The target is a putative Se/S carrier protein-like domain-containing protein from Clostridium, possibly just one domain of it, and the binder is a nanobody. Every structure and binding effect described here comes from computation, not measurement.

Target sequence: MISVQYYIVTFINTHEAIKAESEAKKVDMKFNVIPTPTQISKSCGISLKVDEENMPKIYELIEADKIVYKNIYYKNENNEIEVIK

Starting nanobody: QVQLVESGGGLVQTGDSLRLSCAASGRTFDLFEMGWFRQAPGKERELVAAIMWSDGSTYYADFAKGRFTISRDNAKNMLYLRMSSLKPEDTAVYYCAAVQLLPYGDGYSLAIYWGQGTQVTVSS

Folding the sequences together gives this model.
């Protein structure tokens, strides 16, 4: 079932995005890669799409210094995007 | 599905300029991004510069700003890195990389292709 509500994790550059995808795979969390939505200011066109239930794993990876993100956004059911961090 | 071949590396002196080339072949029409990375002995691989394949927008690492220029020739499927004011700390193997987004689930996964690398050595 496709979730219409999800988080978007953005990155400063491609290296950080590649590293983040690799780390997320290592912990076997559910996520997808997406093109960064055009509403979001960008230095990198690659983002991670993450359901709410998997966001704790993202925060664990950030706290462990395994991934470095630029911002985290939330996309609600009305297709509105809000910055969270 | 994409093959990358770098060329243009070599031994140069501090202050010299050098242009690296990367020939891309295979399924190249839907590339998302290309870039240059480098790795010095005993160090982690690091991004040098990247260019979005569709619109040509660029990103540079701080050490590259003002000294290096990434560019492309879409008709020839070539990626370039012009390096100027070279320093001994620029000594590294330089890799061309290409990124595709492959459909996966309700989004994508990354497909990342690497060349074999080309050595750049900058003597003092």
């Amino acid at each position: 079932m496709i979730s219409v509500q999800y988080y978007i994790v953005t990155f400063i550059n491609t290296h950080e995005a590649i590293k983040a995808e690799s780390e997320a795979k290592k912990v076997d969390m559910k996520f997808n890669v997406i093109p960064t939505p055009t509403q979001i200011s960008k230095s990198c066109g690659i983002s991670l799409k993450v359901d709410e239930e998997n966001m704790p794993k993202i925060y664990e990876l950030i706290e462990a210094d395994k991934i470095v993100y630029k911002n985290i956004y939330y996309k609600n059911e009305n297709n509105e995007i809000e910055v969270i961090k | 599905q994409v093959q990358l071949v770098e060329s243009g590396g070599g031994l140069v002196q501090t202050g010299d300029s050098l242009r690296l080339s990367c020939a891309a072949s295979g399924r190249t029409f839907d590339l998302f991004e290309m870039g240059w990375f480098r790795q010095a002995p005993g160090k982690e691989r690091e991004l040098v510069a990247a260019i979005m394949w569709s619109d040509g927008s660029t990103y540079y690492a701080d050490f590259a700003k003002g000294r290096f220029t990434i560019s492309r020739d879409n008709a020839k499927n070539m990626l370039y890195l012009r390096m100027s004011s070279l320093k001994p700390e620029d000594t590294a193997v330089y890799y061309c990389a290409a990124v595709q987004l492959l459909p996966y689930g309700d989004g994508y996964s990354l497909a990342i292709y690497w060349g074999q690398g080309t050595q750049v050595t900058v003597s003092s």

Numbering runs sequentially along each chain, without an antibody scheme. The nanobody's CDR3 loop lies across a target helix and the neighboring strands. Its Tyr108 makes a backbone-to-backbone hydrogen bond with target Val33 and rests against Val33 and Pro35. Its Leu110 sits among target Ile18, Glu21, Val33 and Ile46, with a backbone hydrogen bond to Glu21. Also in CDR3, Leu101 meets target Pro35, Asp106 meets Ile2, Ile112 meets Ile18, and Tyr104 forms a backbone hydrogen bond with Asn32.

In CDR1, Phe32 covers target Gly45 and Ile46, while Glu33 hydrogen-bonds to Thr14. Tyr59 in CDR2 and framework Leu47 lean on target Asn13, and framework Phe37 on His15. This design is the first incumbent, the best so far, on which each variant is built and against which it is judged.

What happens with Tyr108Gly in the binder's CDR3? The variant is predicted to bind more weakly, and it has no reliable pose. Glycine could still make the backbone bond to target Val33, but it has no ring to cover Val33 and Pro35, and its flexibility probably loosens the loop.

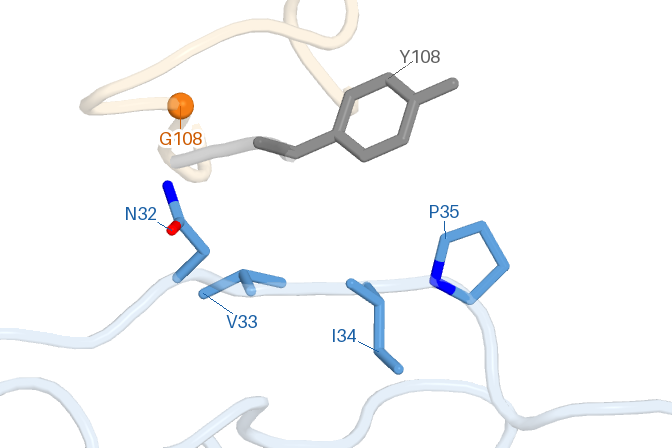
Tyr108Gly, laid onto the incumbent's pose near target Val33 and Pro35, with the old side chain gray, the new one orange and target residues blue. Here and below, any dashes link polar atoms that lie close in one sampled model; the text goes by what most predictions agree on, which may be fewer bonds.

How does Val99Ile, also in CDR3, compare? It is superior by the score and becomes the incumbent. Valine only grazes target Thr14 and Ile46, whereas isoleucine, one carbon larger, packs against Ile46. That hydrophobic contact appears to outweigh the loss of the backbone bond between binder Leu110 and target Glu21.

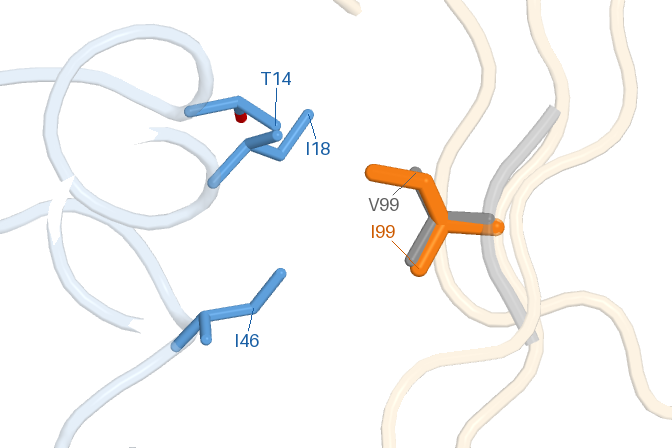
Val99Ile beside target Thr14, Ile18 and Ile46.

What about Asp106Tyr together with Gly107Tyr? This variant is expected to be a much weaker binder. In the incumbent, these CDR3 residues just brush the target, Asp106 at Ile2, Asn32 and Lys49, and Gly107 at Asn32 and Val33. No dependable pose emerges with the tyrosines. Two large rings may crowd the strand, or the loop may need glycine's freedom to turn.

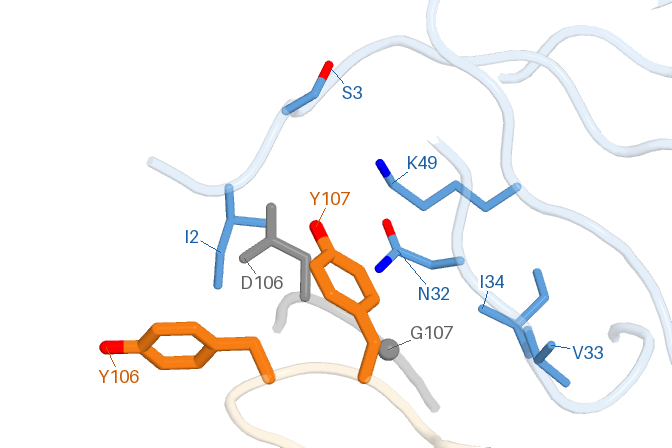
Asp106Tyr and Gly107Tyr near target Ile2, Asn32, Val33 and Lys49.

Suppose CDR3 takes Tyr104Trp, Asp106Thr and Tyr108Val at once? The result is far inferior by the score and cannot be placed with confidence. The substitutions involve the backbone bond to target Asn32, a light contact near Lys49, and the ring over Val33 and Pro35. Losing that ring is a plausible cause, given the glycine result, but the three effects cannot be separated.

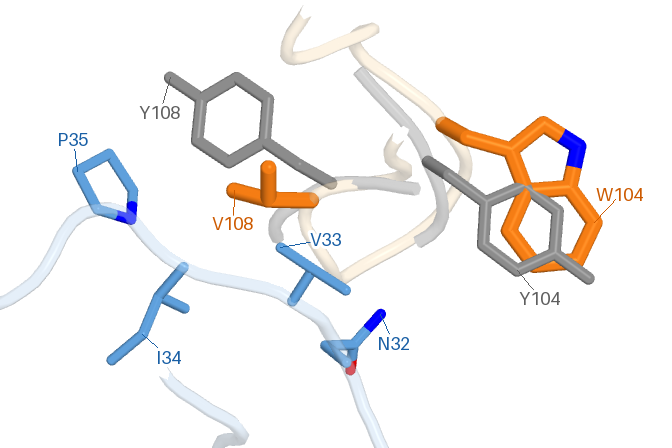
Tyr104Trp and Tyr108Val, laid onto the incumbent's pose near target Asn32, Val33 and Pro35.

How does the CDR3 pair Tyr104Val and Gly105Ser fare? Weaker binding is predicted. Val104 merely skims target Asn32, where tyrosine had a backbone hydrogen bond, and Ser105 gives up glycine's faint contact with the same residue. Farther along, binder Leu110 stops packing against target Ile46, which suggests that the loop has shifted.

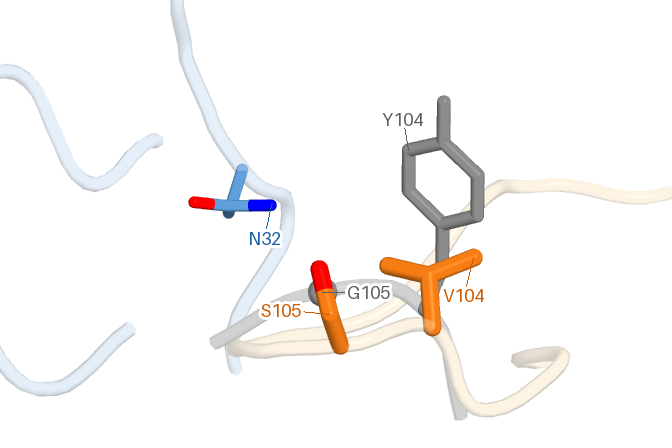
Tyr104Val and Gly105Ser beside target Asn32.

What follows from Phe32Thr in CDR1, with Gly105Leu and Ile112Val in CDR3? The variant is inferior by the score. The binder's phenylalanine covered target Gly45 and Ile46, and the small threonine hardly reaches Ile46. Leu105 still only brushes target Asn32, and Val112 keeps the contact with Ile18. The lost aromatic cover is the likeliest explanation, though it is not tested alone.

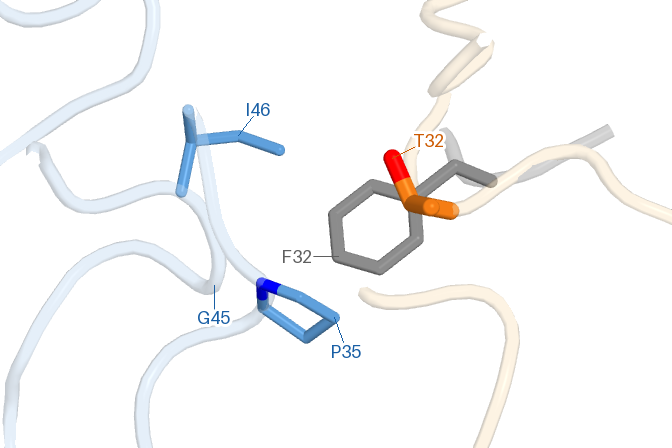
Phe32Thr near target Pro35, Gly45 and Ile46.

What does Tyr108Lys do? The binder is predicted to bind far more weakly, and no trustworthy pose is found. Lysine is long, but it replaces a flat ring with a flexible, charged chain, presumably a poor partner for the nonpolar target Val33 and Pro35.

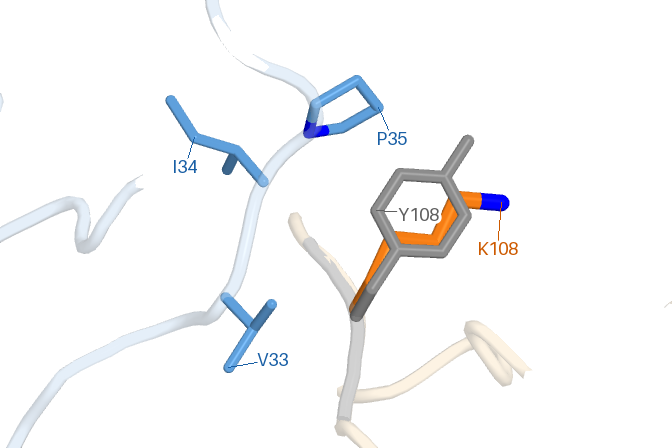
Tyr108Lys beside target Val33, Ile34 and Pro35.

And Ile99Thr? A much weaker binder is expected, with its placement left uncertain. Threonine branches as isoleucine does, but it is shorter and brings a hydroxyl to where isoleucine packed against target Ile46. Since it is about the size of the original valine, polarity probably adds to the cost of lost reach.

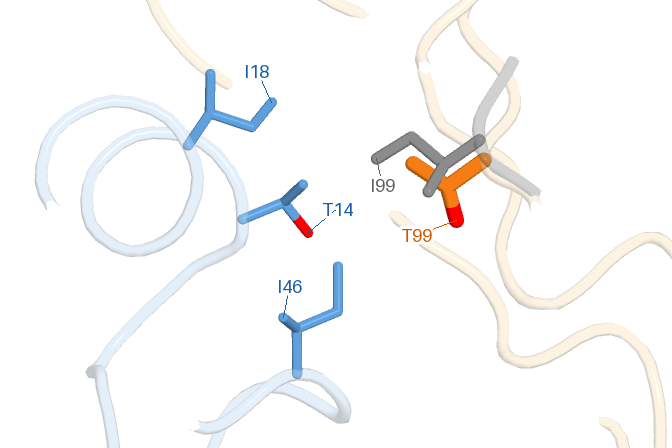
Ile99Thr near target Thr14, Ile18 and Ile46.

Where do Met52Ser in CDR2 and Gly107Thr and Leu110His in CDR3 leave the design? They leave it far inferior by the score, without a convincing pose. Met52 had no stable contact with the target and Gly107 only slight ones, while Leu110 nestled among target Ile18, Glu21, Val33 and Ile46. A polar ring in that largely hydrophobic spot is the natural suspect, although either other substitution could disturb a loop.

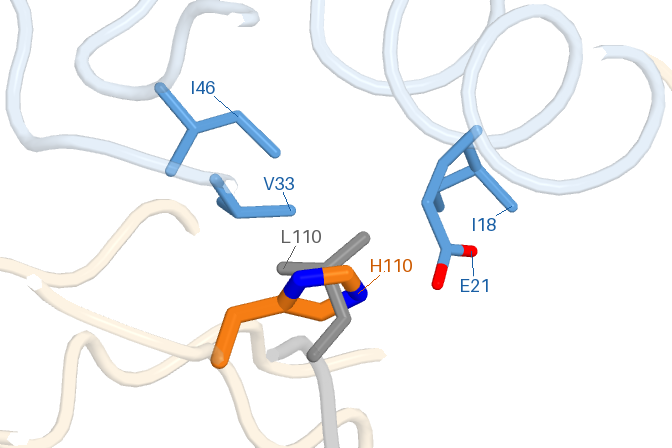
Leu110His among target Ile18, Glu21, Val33 and Ile46.

What comes of Tyr108Phe with Ile112Val? This variant is predicted to bind more tightly, so both substitutions enter the incumbent. Phe108 keeps the backbone bond to target Val33 and the packing on Val33 and Pro35, so neither needs tyrosine's hydroxyl. Val112 meets target Ile18 as isoleucine did. The unchanged contacts do not explain the gain, and neither substitution can claim it alone.

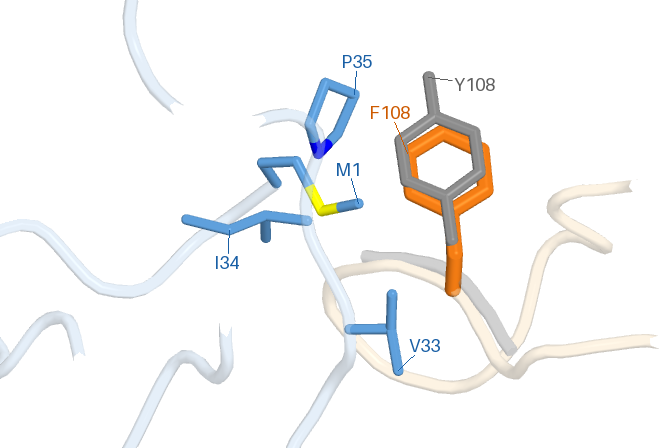
Tyr108Phe near target Val33, Ile34 and Pro35.

What is the effect of Ala50Ser in CDR2? The variant is expected to be a stronger binder and takes over as incumbent. Alanine and serine both make only glancing contact with target Thr14. A small hydroxyl is reasonable beside a polar threonine, but no new hydrogen bond to the target appears, and the cause remains unclear.

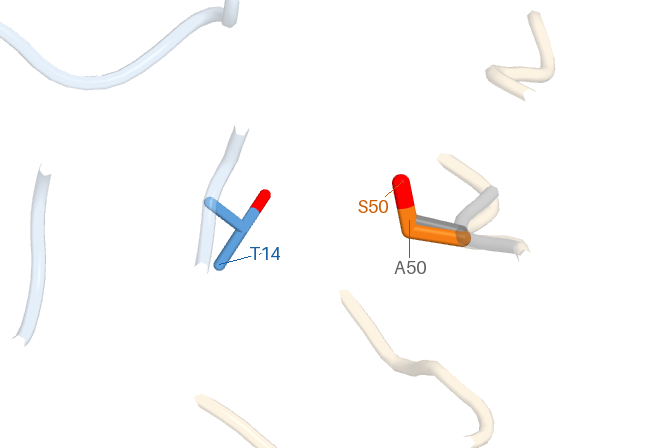
Ala50Ser beside target Thr14.

How does the binder respond to Leu110Lys? Predicted binding is far weaker, and no pose is well supported. Lysine could in principle pair with target Glu21, but leucine's other neighbors are Ile18, Val33 and Ile46. Burying a charge among them probably costs more than a salt bridge could return.

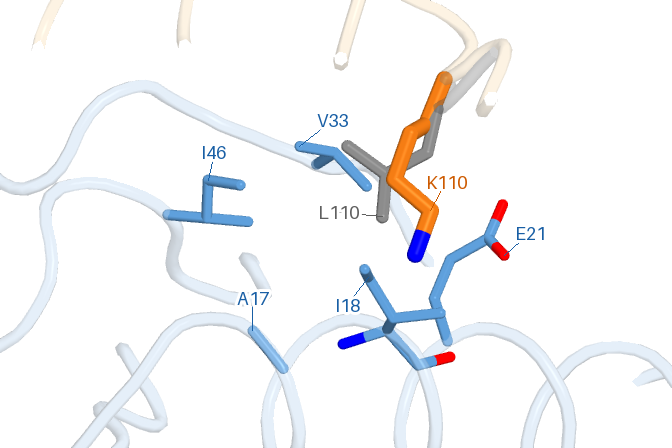
Leu110Lys, laid onto the incumbent's pose among target Ile18, Glu21, Val33 and Ile46.

What if the substitutions are Leu110Tyr and Val112Thr? By the score, this variant is greatly inferior. Tyr110 touches target Ile18 and Glu21 and hydrogen-bonds to Glu21, but loses Val33 and Ile46, while Thr112 lets go of Ile18.

Elsewhere, binder Ile99 leaves target Ile46, Phe108 no longer packs against Val33, and Tyr104 loses its bond to Asn32, although Asp106 gains one there. The loop seems to be displaced, and the new hydrogen bonds apparently cannot make up for the lost packing.

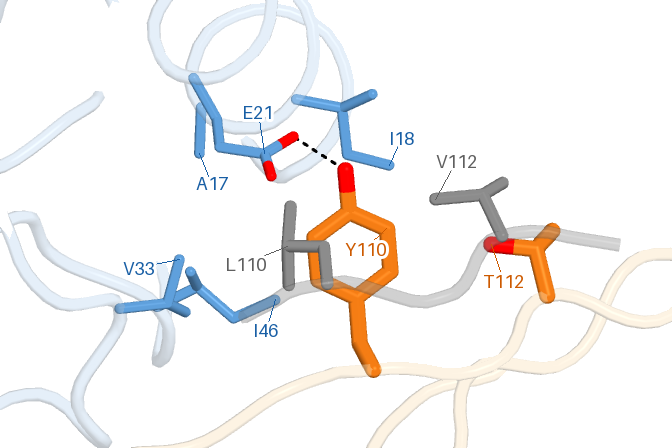
Leu110Tyr and Val112Thr near target Ile18, Glu21, Val33 and Ile46.

What do Asp106Thr, Phe108Tyr and Ser109Thr do together in CDR3? Tighter binding is predicted, and all three are carried forward. Where aspartate only grazed the target, Thr106 hydrogen-bonds to Asn32 and Lys49 through both backbone and side-chain contacts. Ser109 lightly touched target Glu21 and Val33, whereas Thr109 hydrogen-bonds to Glu21 and Lys25 on the helix. Tyr108 keeps phenylalanine's contacts.

The new polar bonds, added with the packing intact, plausibly explain the gain, though no substitution is isolated. Asp106Thr also appeared in an earlier, much poorer variant, so a group's outcome need not describe each member.

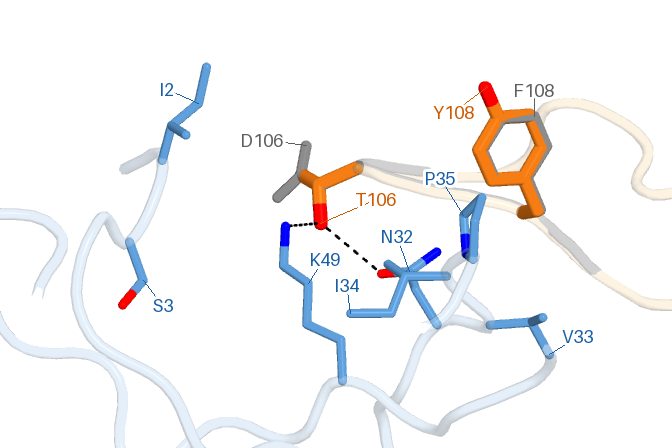
Asp106Thr and Phe108Tyr near target Asn32, Val33, Pro35 and Lys49.

What about Leu110Asp? It is expected to make a far weaker binder, and the pose becomes unreliable. In the incumbent, leucine fills its usual site and again has a backbone bond to target Glu21. Aspartate offers little nonpolar surface to target Ile18, Val33 and Ile46, and its negative charge probably repels Glu21.

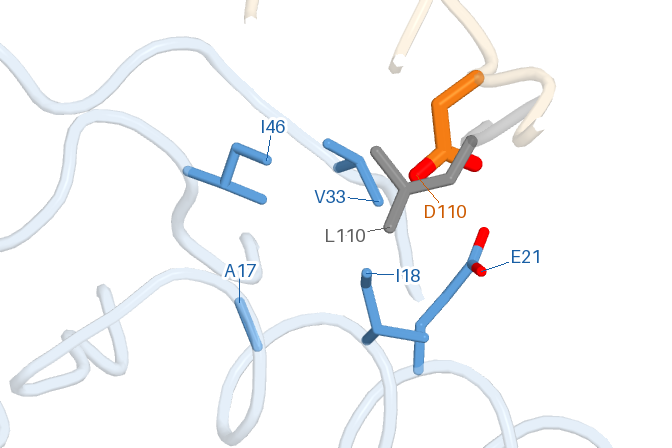
Leu110Asp, laid onto the incumbent's pose among target Ile18, Glu21, Val33 and Ile46.

How do Tyr59Leu in CDR2 and Tyr108Val in CDR3 turn out? The pair is far inferior by the score and yields no credible pose. Two binder rings go at once, one from the target loop at Ile12 and Asn13, the other from Val33 and Pro35. Smaller aliphatic side chains likely cover these surfaces less well, but the share due to position 59 is unknown.

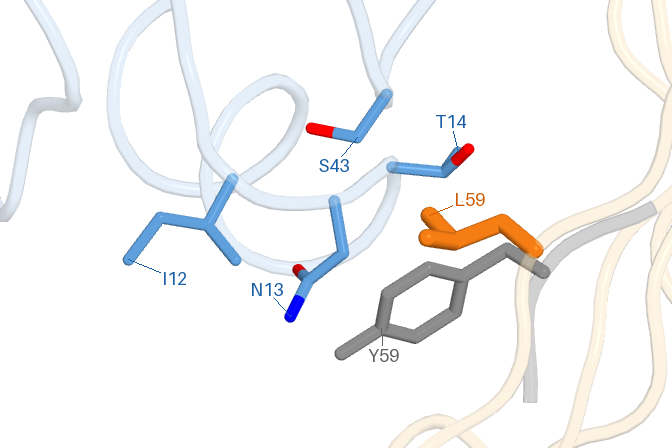
Tyr59Leu near target Ile12, Asn13 and Thr14.

And what does Tyr108Asp bring? The variant is predicted to bind much more weakly, with no settled position on the target. A short, charged side chain replaces the ring over target Val33 and Pro35. With glycine and lysine also faring poorly, this position seems to need broad nonpolar contact.

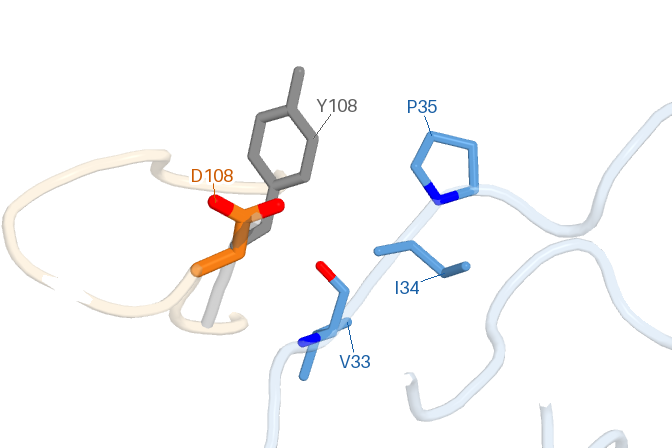
Tyr108Asp beside target Val33, Ile34 and Pro35.

The best design overall carries Ala50Ser, Val99Ile, Asp106Thr, Ser109Thr and Ile112Val, with position 108 back at its original tyrosine. It is far superior to the starting nanobody by the score, and its interface is modelled with confidence.

Final nanobody: QVQLVESGGGLVQTGDSLRLSCAASGRTFDLFEMGWFRQAPGKERELVASIMWSDGSTYYADFAKGRFTISRDNAKNMLYLRMSSLKPEDTAVYYCAAIQLLPYGTGYTLAVYWGQGTQVTVSS

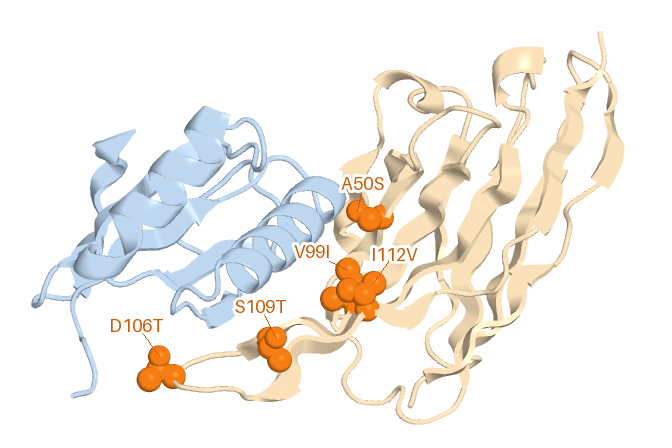
The whole final complex, with the target pale blue, the binder pale orange and the side chains that differ from the start as orange spheres.

So what does this target want from a binder? The predictions favor hydrophobic cover of target Ile18, Val33, Pro35 and Ile46. That means leucine at binder position 110, isoleucine at 99, and tyrosine or phenylalanine at 108, whose backbone pairs with target Val33. Valine or isoleucine at 112 maintains contact with target Ile18.

Around that core, the predictions favor small hydroxyl-bearing residues: threonine at binder position 106 facing target Asn32 and Lys49, threonine at 109 facing Glu21 and Lys25, and, for unclear reasons, serine at 50. Binder Phe32, Tyr59, Tyr104, Gly105 and Gly107 look worth keeping, though they were changed only in combinations. What the predictions disfavor most clearly is a charge at 108 or 110, a polar residue at 99, and loss of the ring at 108.